Q: The target is an HTH luxR-type domain-containing protein from Bacillales, with this sequence: MMPIHADELNVLHQFYSNYGLTQREKEILSLLATYGYTNKEIAENCCISEKTVKIHLANIMNKIGIGSMRKLLALLLQQALLVSRLGANDQVRVASVGMV

The starting minibinder has this sequence: SEFLLRILKRYLNYVSVKEQKEVLRDLIRRGVITVETARELVQEVLEDAKNDSDSLFSEDAIAEIEEFLRELEEAVNS

In silico complex, binder last:
């Protein structure tokens, strides 16, 4: 069952279409960005170890120019907050606290 | 939503206790989460920090998280 396609993937879709991610890297990034999966859940879904997931995530972050897992998660959180507020209130506050 | 909470929990594991407080208090103030939800998230972060050998949190940071959890527990019961 697929989650609802929403704008929550927008930021990261631009990243992986433009940065030469491998198919496996796209799958891993998509699982994180679509479902919020932990590294353990990604590993189970992909039938690989958590260590391998961490290596793929590091490579993804290096390719897209995001220097840390913190920044990646902050972007996903900002996107999730925006989606949850569909036209009600902007919620850039996490971005200004966490990403600036 | 479940996605928001999952990402929020992961984010909280990567930021200082000061930032945890700032983010959660802001989300409570704006009605995005309840105080009880914040308490549950902090409880989970604390458990992860104690049980995960790869934890980013020092013993001093863990003590700060425990104090923040107590503060949230008091707020839930008030």

A: All structures and binding outcomes here are computed predictions, not laboratory measurements.

Q: Is the R6N+K9R variant predicted to be the better binder?

A: Yes, it is predicted better and becomes the baseline. Both positions lie in the binder's first helix. R6 hydrogen-bonds to the backbone of target Y35 and forms a salt bridge with target E41. The shorter N6 gives up both, instead bonding to the backbone of target T34 and resting against Y35. K9 has no lasting contact, whereas R9 bonds to the Y35 backbone. Holding this backbone from both positions may outweigh the lost salt bridge, though neither change can take the credit alone.

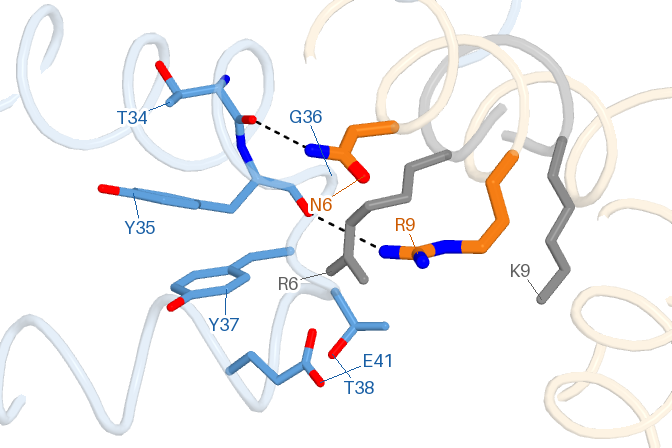
R6N+K9R is shown near target T34, Y35 and E41, with old side chains gray, new ones orange and target residues blue. Here and below, any dashes link polar atoms that lie close in one sampled model; a bond that most other predictions lack is treated as absent in the text.

Q: Compared with the baseline, does I7Y+E19R improve predicted binding?

A: No, predicted binding declines sharply, and the variant cannot be placed reliably on the target. Binder I7 sits against the hydrophobic target residues A33, L76 and L77, where tyrosine may be too bulky. E19, in the binder's second helix, forms a salt bridge with target R70, so arginine could turn attraction into repulsion.

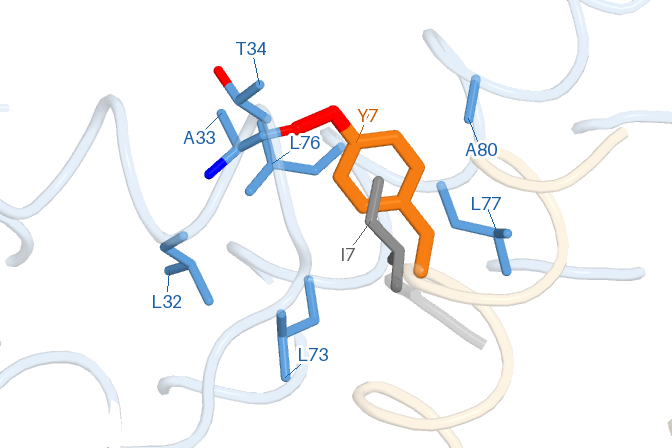
I7Y is shown with target A33, L76 and L77.

Q: Is F3M+N13S+E22R expected to gain affinity?

A: Yes, predicted affinity improves, and these changes join the baseline. Near the start of the first helix, binder F3 touches target E8, L9 and T34, while M3 lies against E8, V11, A33 and T34. Flexible methionine may follow this surface better than a rigid ring. Binder positions 13 and 22 make no steady contact before or after, but could contribute indirectly. The gain comes despite the loss of binder E19's salt bridge to target R70.

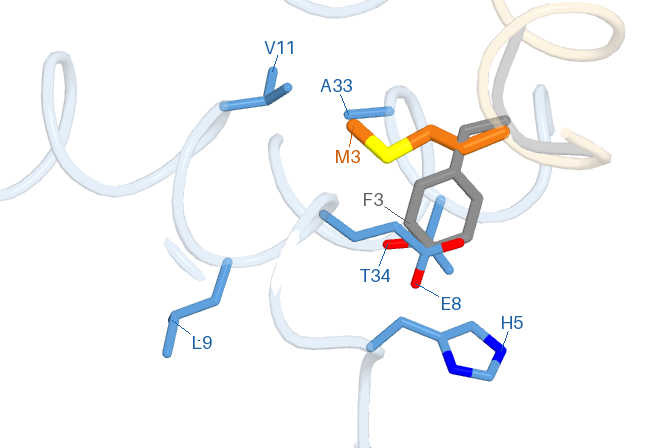
F3M is shown with target E8, L9, V11, A33 and T34.

Q: What does N6R+R9K+S13Q do to predicted affinity?

A: It reduces predicted affinity, so the baseline stays. R6 bonds to the backbone of target Y35 instead of T34, and K9 loses the bonds that R9 makes to the backbone of target Y35 and G36. Binder position 13 still has no steady contact. The binder shifts, and its M3 leaves target E8, V11 and A33. This supports keeping N6 and R9 together.

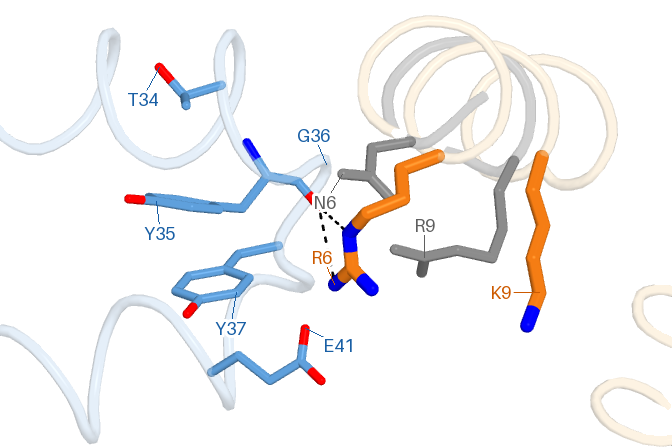
N6R+R9K is shown with target T34, Y35 and G36.

Q: Is L8P+R22W predicted to bind better?

A: No, it is predicted far worse. P8 still touches target L77, as L8 does, and binder position 22 stays out of contact. However, the binder moves and its M3 loses target V11. Proline cannot donate the backbone hydrogen bond a helix needs, so it may distort the first helix, although the tryptophan could also be costly.

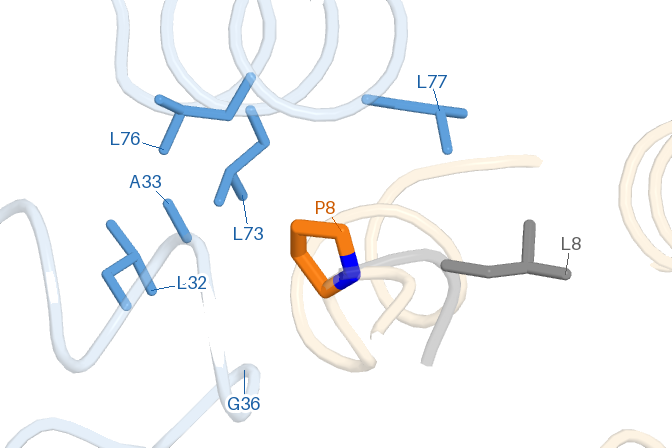
L8P is shown with target L73, L76 and L77.

Q: Does R9Y+R10P+E19V improve modelled binding over the baseline?

A: No, modelled binding falls steeply, and no dependable bound arrangement emerges. The variant removes binder R9, with its bonds to the target backbone, and R10, which lies against target G36, T38 and L73. It also puts proline in the middle of the binding helix. These seem likelier causes than replacing binder E19, which has no steady contact in the baseline.

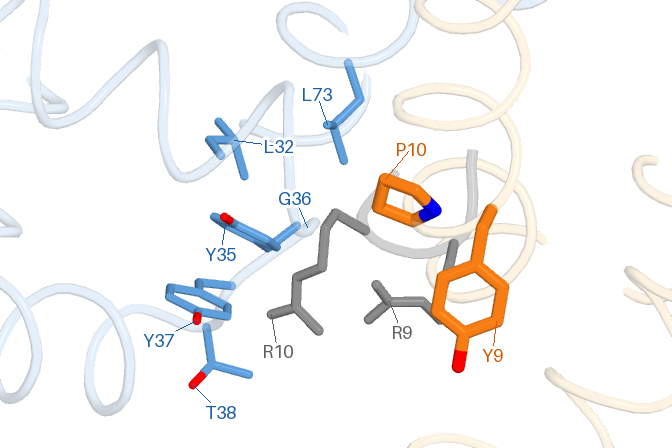
R9Y+R10P is shown with target Y35, G36, T38 and L73.

Q: Is M3F+N6R+I65M a predicted gain in affinity?

A: No, it greatly reduces predicted affinity. F3 keeps methionine's target partners and adds D7 and A80, while R6 still bonds to the backbone of target T34. Position 65, in the binder's fourth helix, makes no lasting contact either way. The binder shifts on the target, but the contacts themselves do not explain the drop.

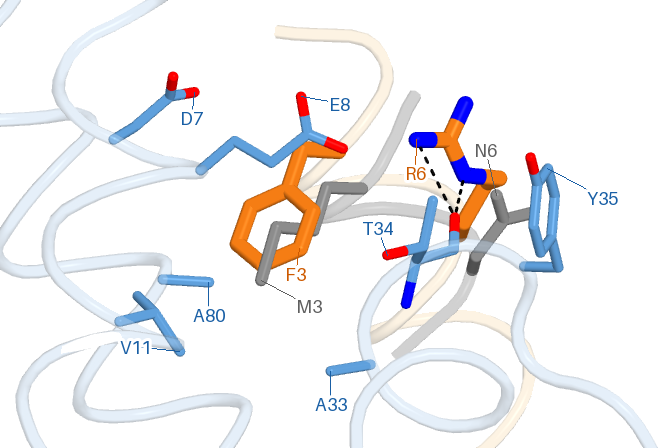
M3F+N6R is shown with target D7, E8, T34, Y35 and A80.

Q: How does L24V+L41I affect expected affinity?

A: It raises expected affinity, making this the baseline. The positions lie in the binder's second and third helices, and neither has steady contact with the target before or after. Both remain hydrophobic but change shape. They might adjust the packing that supports the binding helix, but the interface contacts offer no explanation.

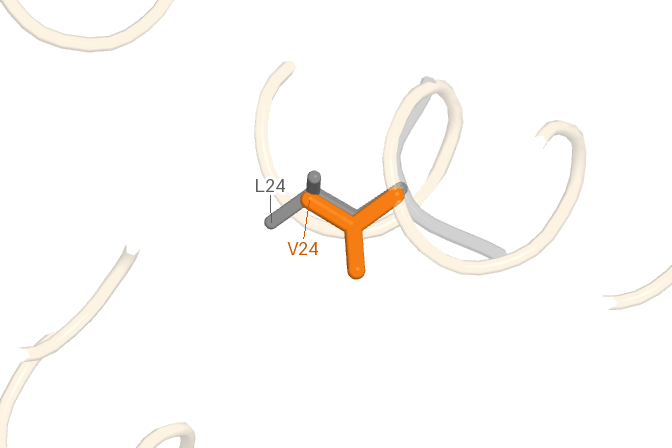
L24V is shown, with no target residue near enough to draw.

Q: Is the M3V+Y11P variant predicted to be the stronger binder?

A: No, it is predicted much weaker, and its position on the target is uncertain. Binder M3 now spans target D7, E8, V11, A33 and T34, probably too far for valine. Binder Y11 covers the hydrophobic target residues L73, A74 and L77. Proline there removes a broad ring and may also bend the helix. Either change could be responsible.

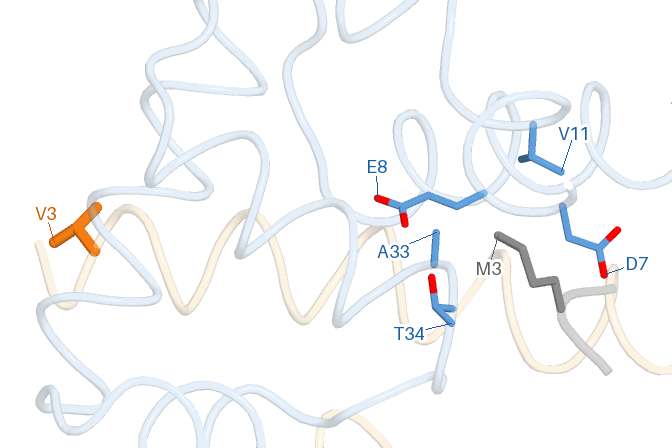
M3V is laid onto the baseline's pose beside target D7, E8, V11, A33 and T34.

Q: Against the baseline, does R30V+D54E improve predicted binding?

A: No, predicted binding is on a par, and the changes are not kept. In the binder's second helix, R30 sits near the similarly positive target R85. Valine removes that pairing but only grazes target V92, R93 and V94. In a binder loop, E54 behaves like D54, forming a salt bridge with target K54 while lying near negative E50. The same charge apparently brings the same balance of attraction and repulsion.

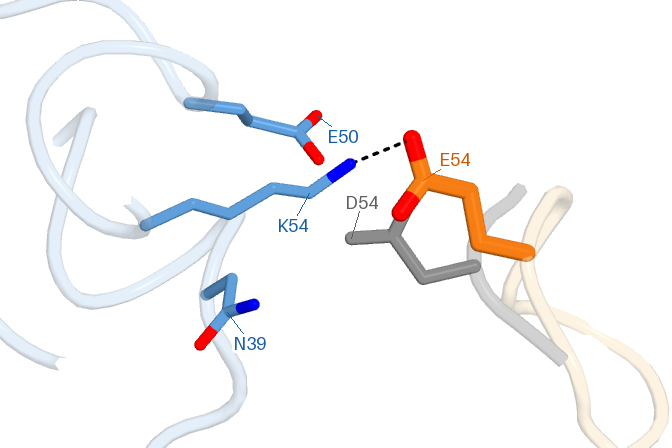
D54E is shown with target N39, E50 and K54.

Q: Is R9K+L56P expected to increase affinity?

A: No, predicted affinity drops greatly. Lysine keeps the positive charge but loses R9's bonds to the backbone of target Y35 and G36. The binder shifts, and its M3 loses target D7 and V11. Arginine's longer, forked side chain may be what reaches both backbone oxygens. Binder position 56 has no steady contact, but proline could reshape its loop and share the blame.

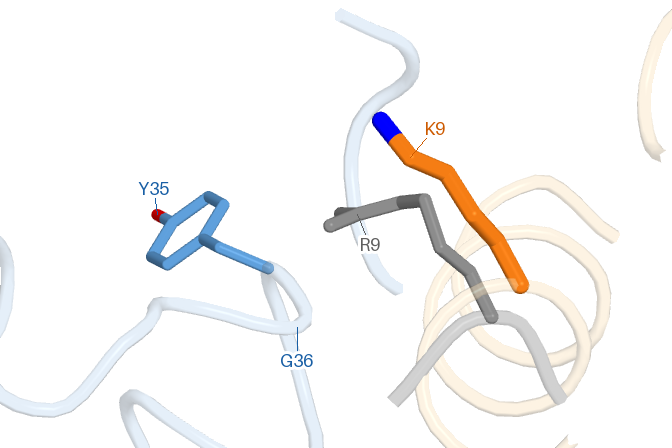
R9K is shown with target Y35 and G36.

Q: What does L4M+N6L do to computed affinity?

A: It lowers computed affinity by a wide margin. In the first helix, M4 keeps leucine's contacts with target A80 and L81 and adds L77. L6 still touches target Y35, but its nonpolar side chain cannot bond to the T34 backbone. Binder R9 also loses its bond to target Y35, and binder M3 loses target D7 and V11. These losses plausibly outweigh a new bond from binder R10 to the backbone of target G36.

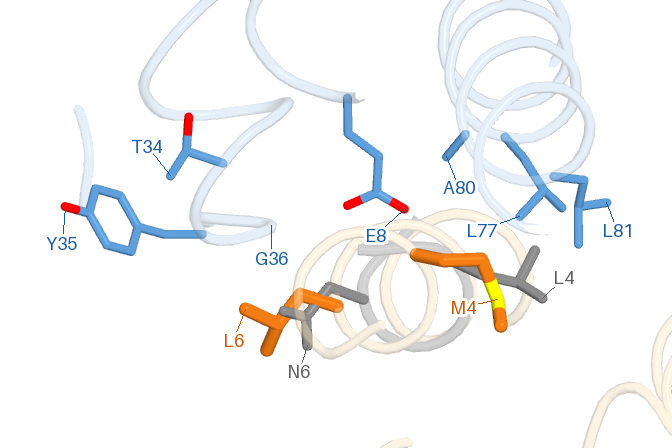
L4M+N6L is shown with target T34, Y35, L77, A80 and L81.

Q: Is I7W+R9T predicted to make a better binder?

A: No, it is predicted far worse, with no trustworthy placement on the target. Tryptophan may overfill the space that binder I7 occupies against target A33, L76 and L77, as suspected for tyrosine. Threonine is probably too short to replace R9's bonds to the target backbone. The two effects cannot be separated here.

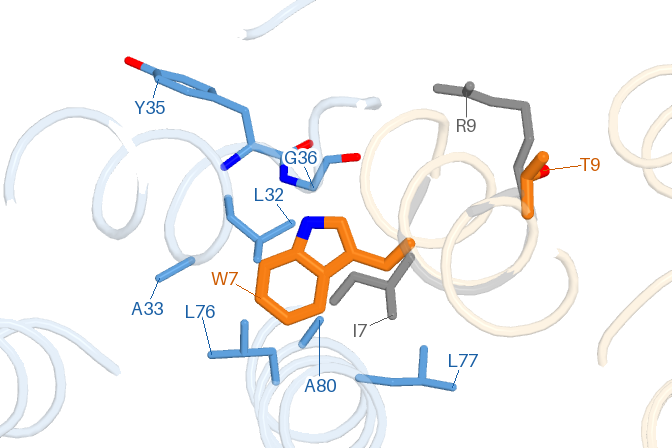
I7W+R9T is shown with target A33, Y35, G36, L76 and L77.

Q: Does E2S+D48E improve on the baseline's predicted binding?

A: No, predicted binding is comparable, so the baseline stands. Binder E2 has no lasting contact, and S2 merely brushes target I4. Position 48, in the binder's third helix, stays out of contact. Elsewhere, binder R10 gains a bond to the target G36 backbone, while binder Y14 loses target R70 and binder D54 loses its salt bridge to target K54. These differences may roughly cancel.

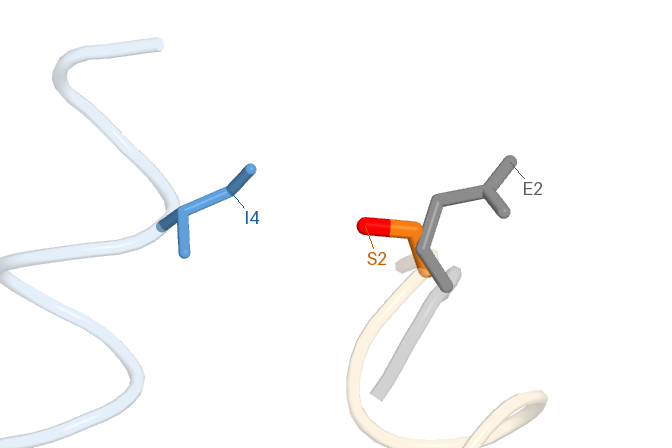
E2S is shown with target I4.

Q: Does E36A+T37E+I65M bring a predicted affinity gain?

A: No, it reduces predicted affinity. These positions in the binder's third and fourth helices make no steady target contact in either form. Binder S1 gains a hydrogen bond to target E8 and binder M3 loses target D7, which does not clearly account for the decline. An effect on the binder's fold is possible.

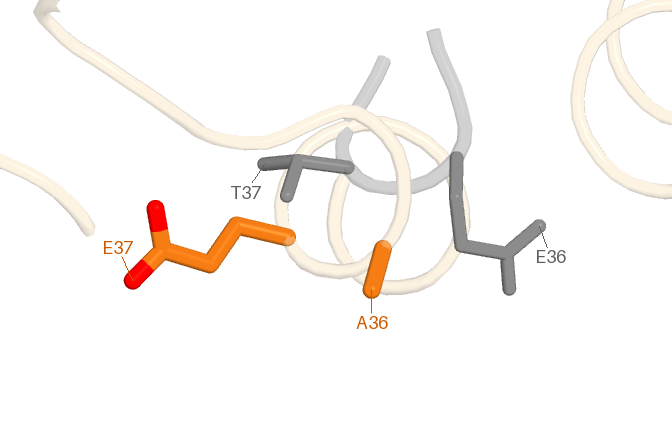
E36A+T37E is shown, with no target residue close enough to appear.

Q: What does M3F+N6R do to modelled affinity?

A: It reduces modelled affinity sharply. F3 touches target E8, T34 and A80 but lacks methionine's contacts with D7, V11 and A33. R6 rests on target Y35 without bonding to T34, and binder R9 loses its bonds to target Y35 and G36. The bulkier pair may keep the helix from seating closely. It also shows that the earlier drop with this pair does not require I65M.

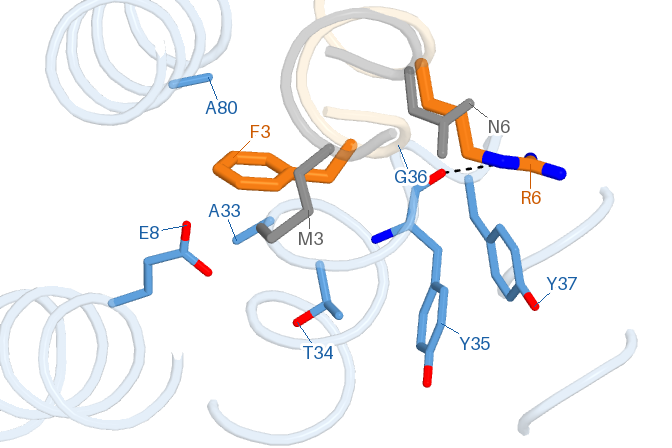
M3F+N6R is shown with target E8, T34, Y35, G36 and A80.

Q: Which design comes out best overall?

A: The one carrying F3M+R6N+K9R+N13S+E22R+L24V+L41I. It is predicted to bind far better than the start, with a confidently modelled interface. Its sequence is: SEMLLNILRRYLSYVSVKEQKRVVRDLIRRGVITVETAREIVQEVLEDAKNDSDSLFSEDAIAEIEEFLRELEEAVNS

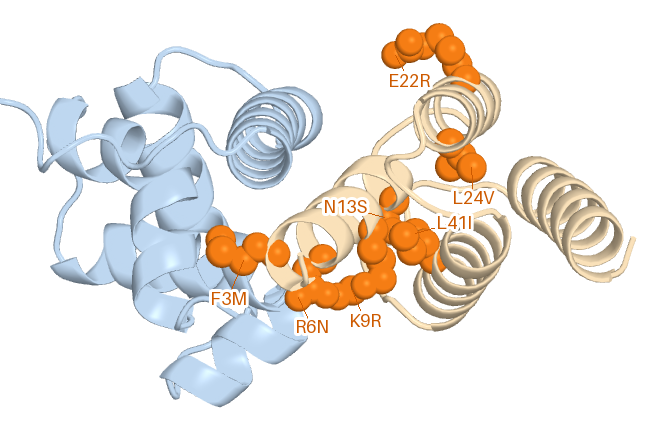
The final complex is shown with the target pale blue, the binder pale orange and side chains that differ from the start as orange spheres.

Q: What does this target want from a binder?

A: The predictions favor an unbroken first helix with a hydrophobic face. Binder L4, I7 and L8 supply aliphatic side chains for target A33, L76, L77, A80 and L81. Binder Y11 and Y14 lay aromatic rings along the target helix from M69 to L77, with R10 and V15 extending the contact. Flexible methionine is favored at binder position 3. Beside this face, the preferred pair is a short polar N6 and a long R9, which bond to the target backbone from T34 to G36.

The predictions argue against proline in the binding helix, large rings at position 7, leucine or arginine at 6, and replacing R9, even with lysine. Each warning is an inference, because every variant combines changes. Binder positions 2, 30, 48 and 54 appear to tolerate the changes tried, but other positions outside the interface can move predicted binding in either direction.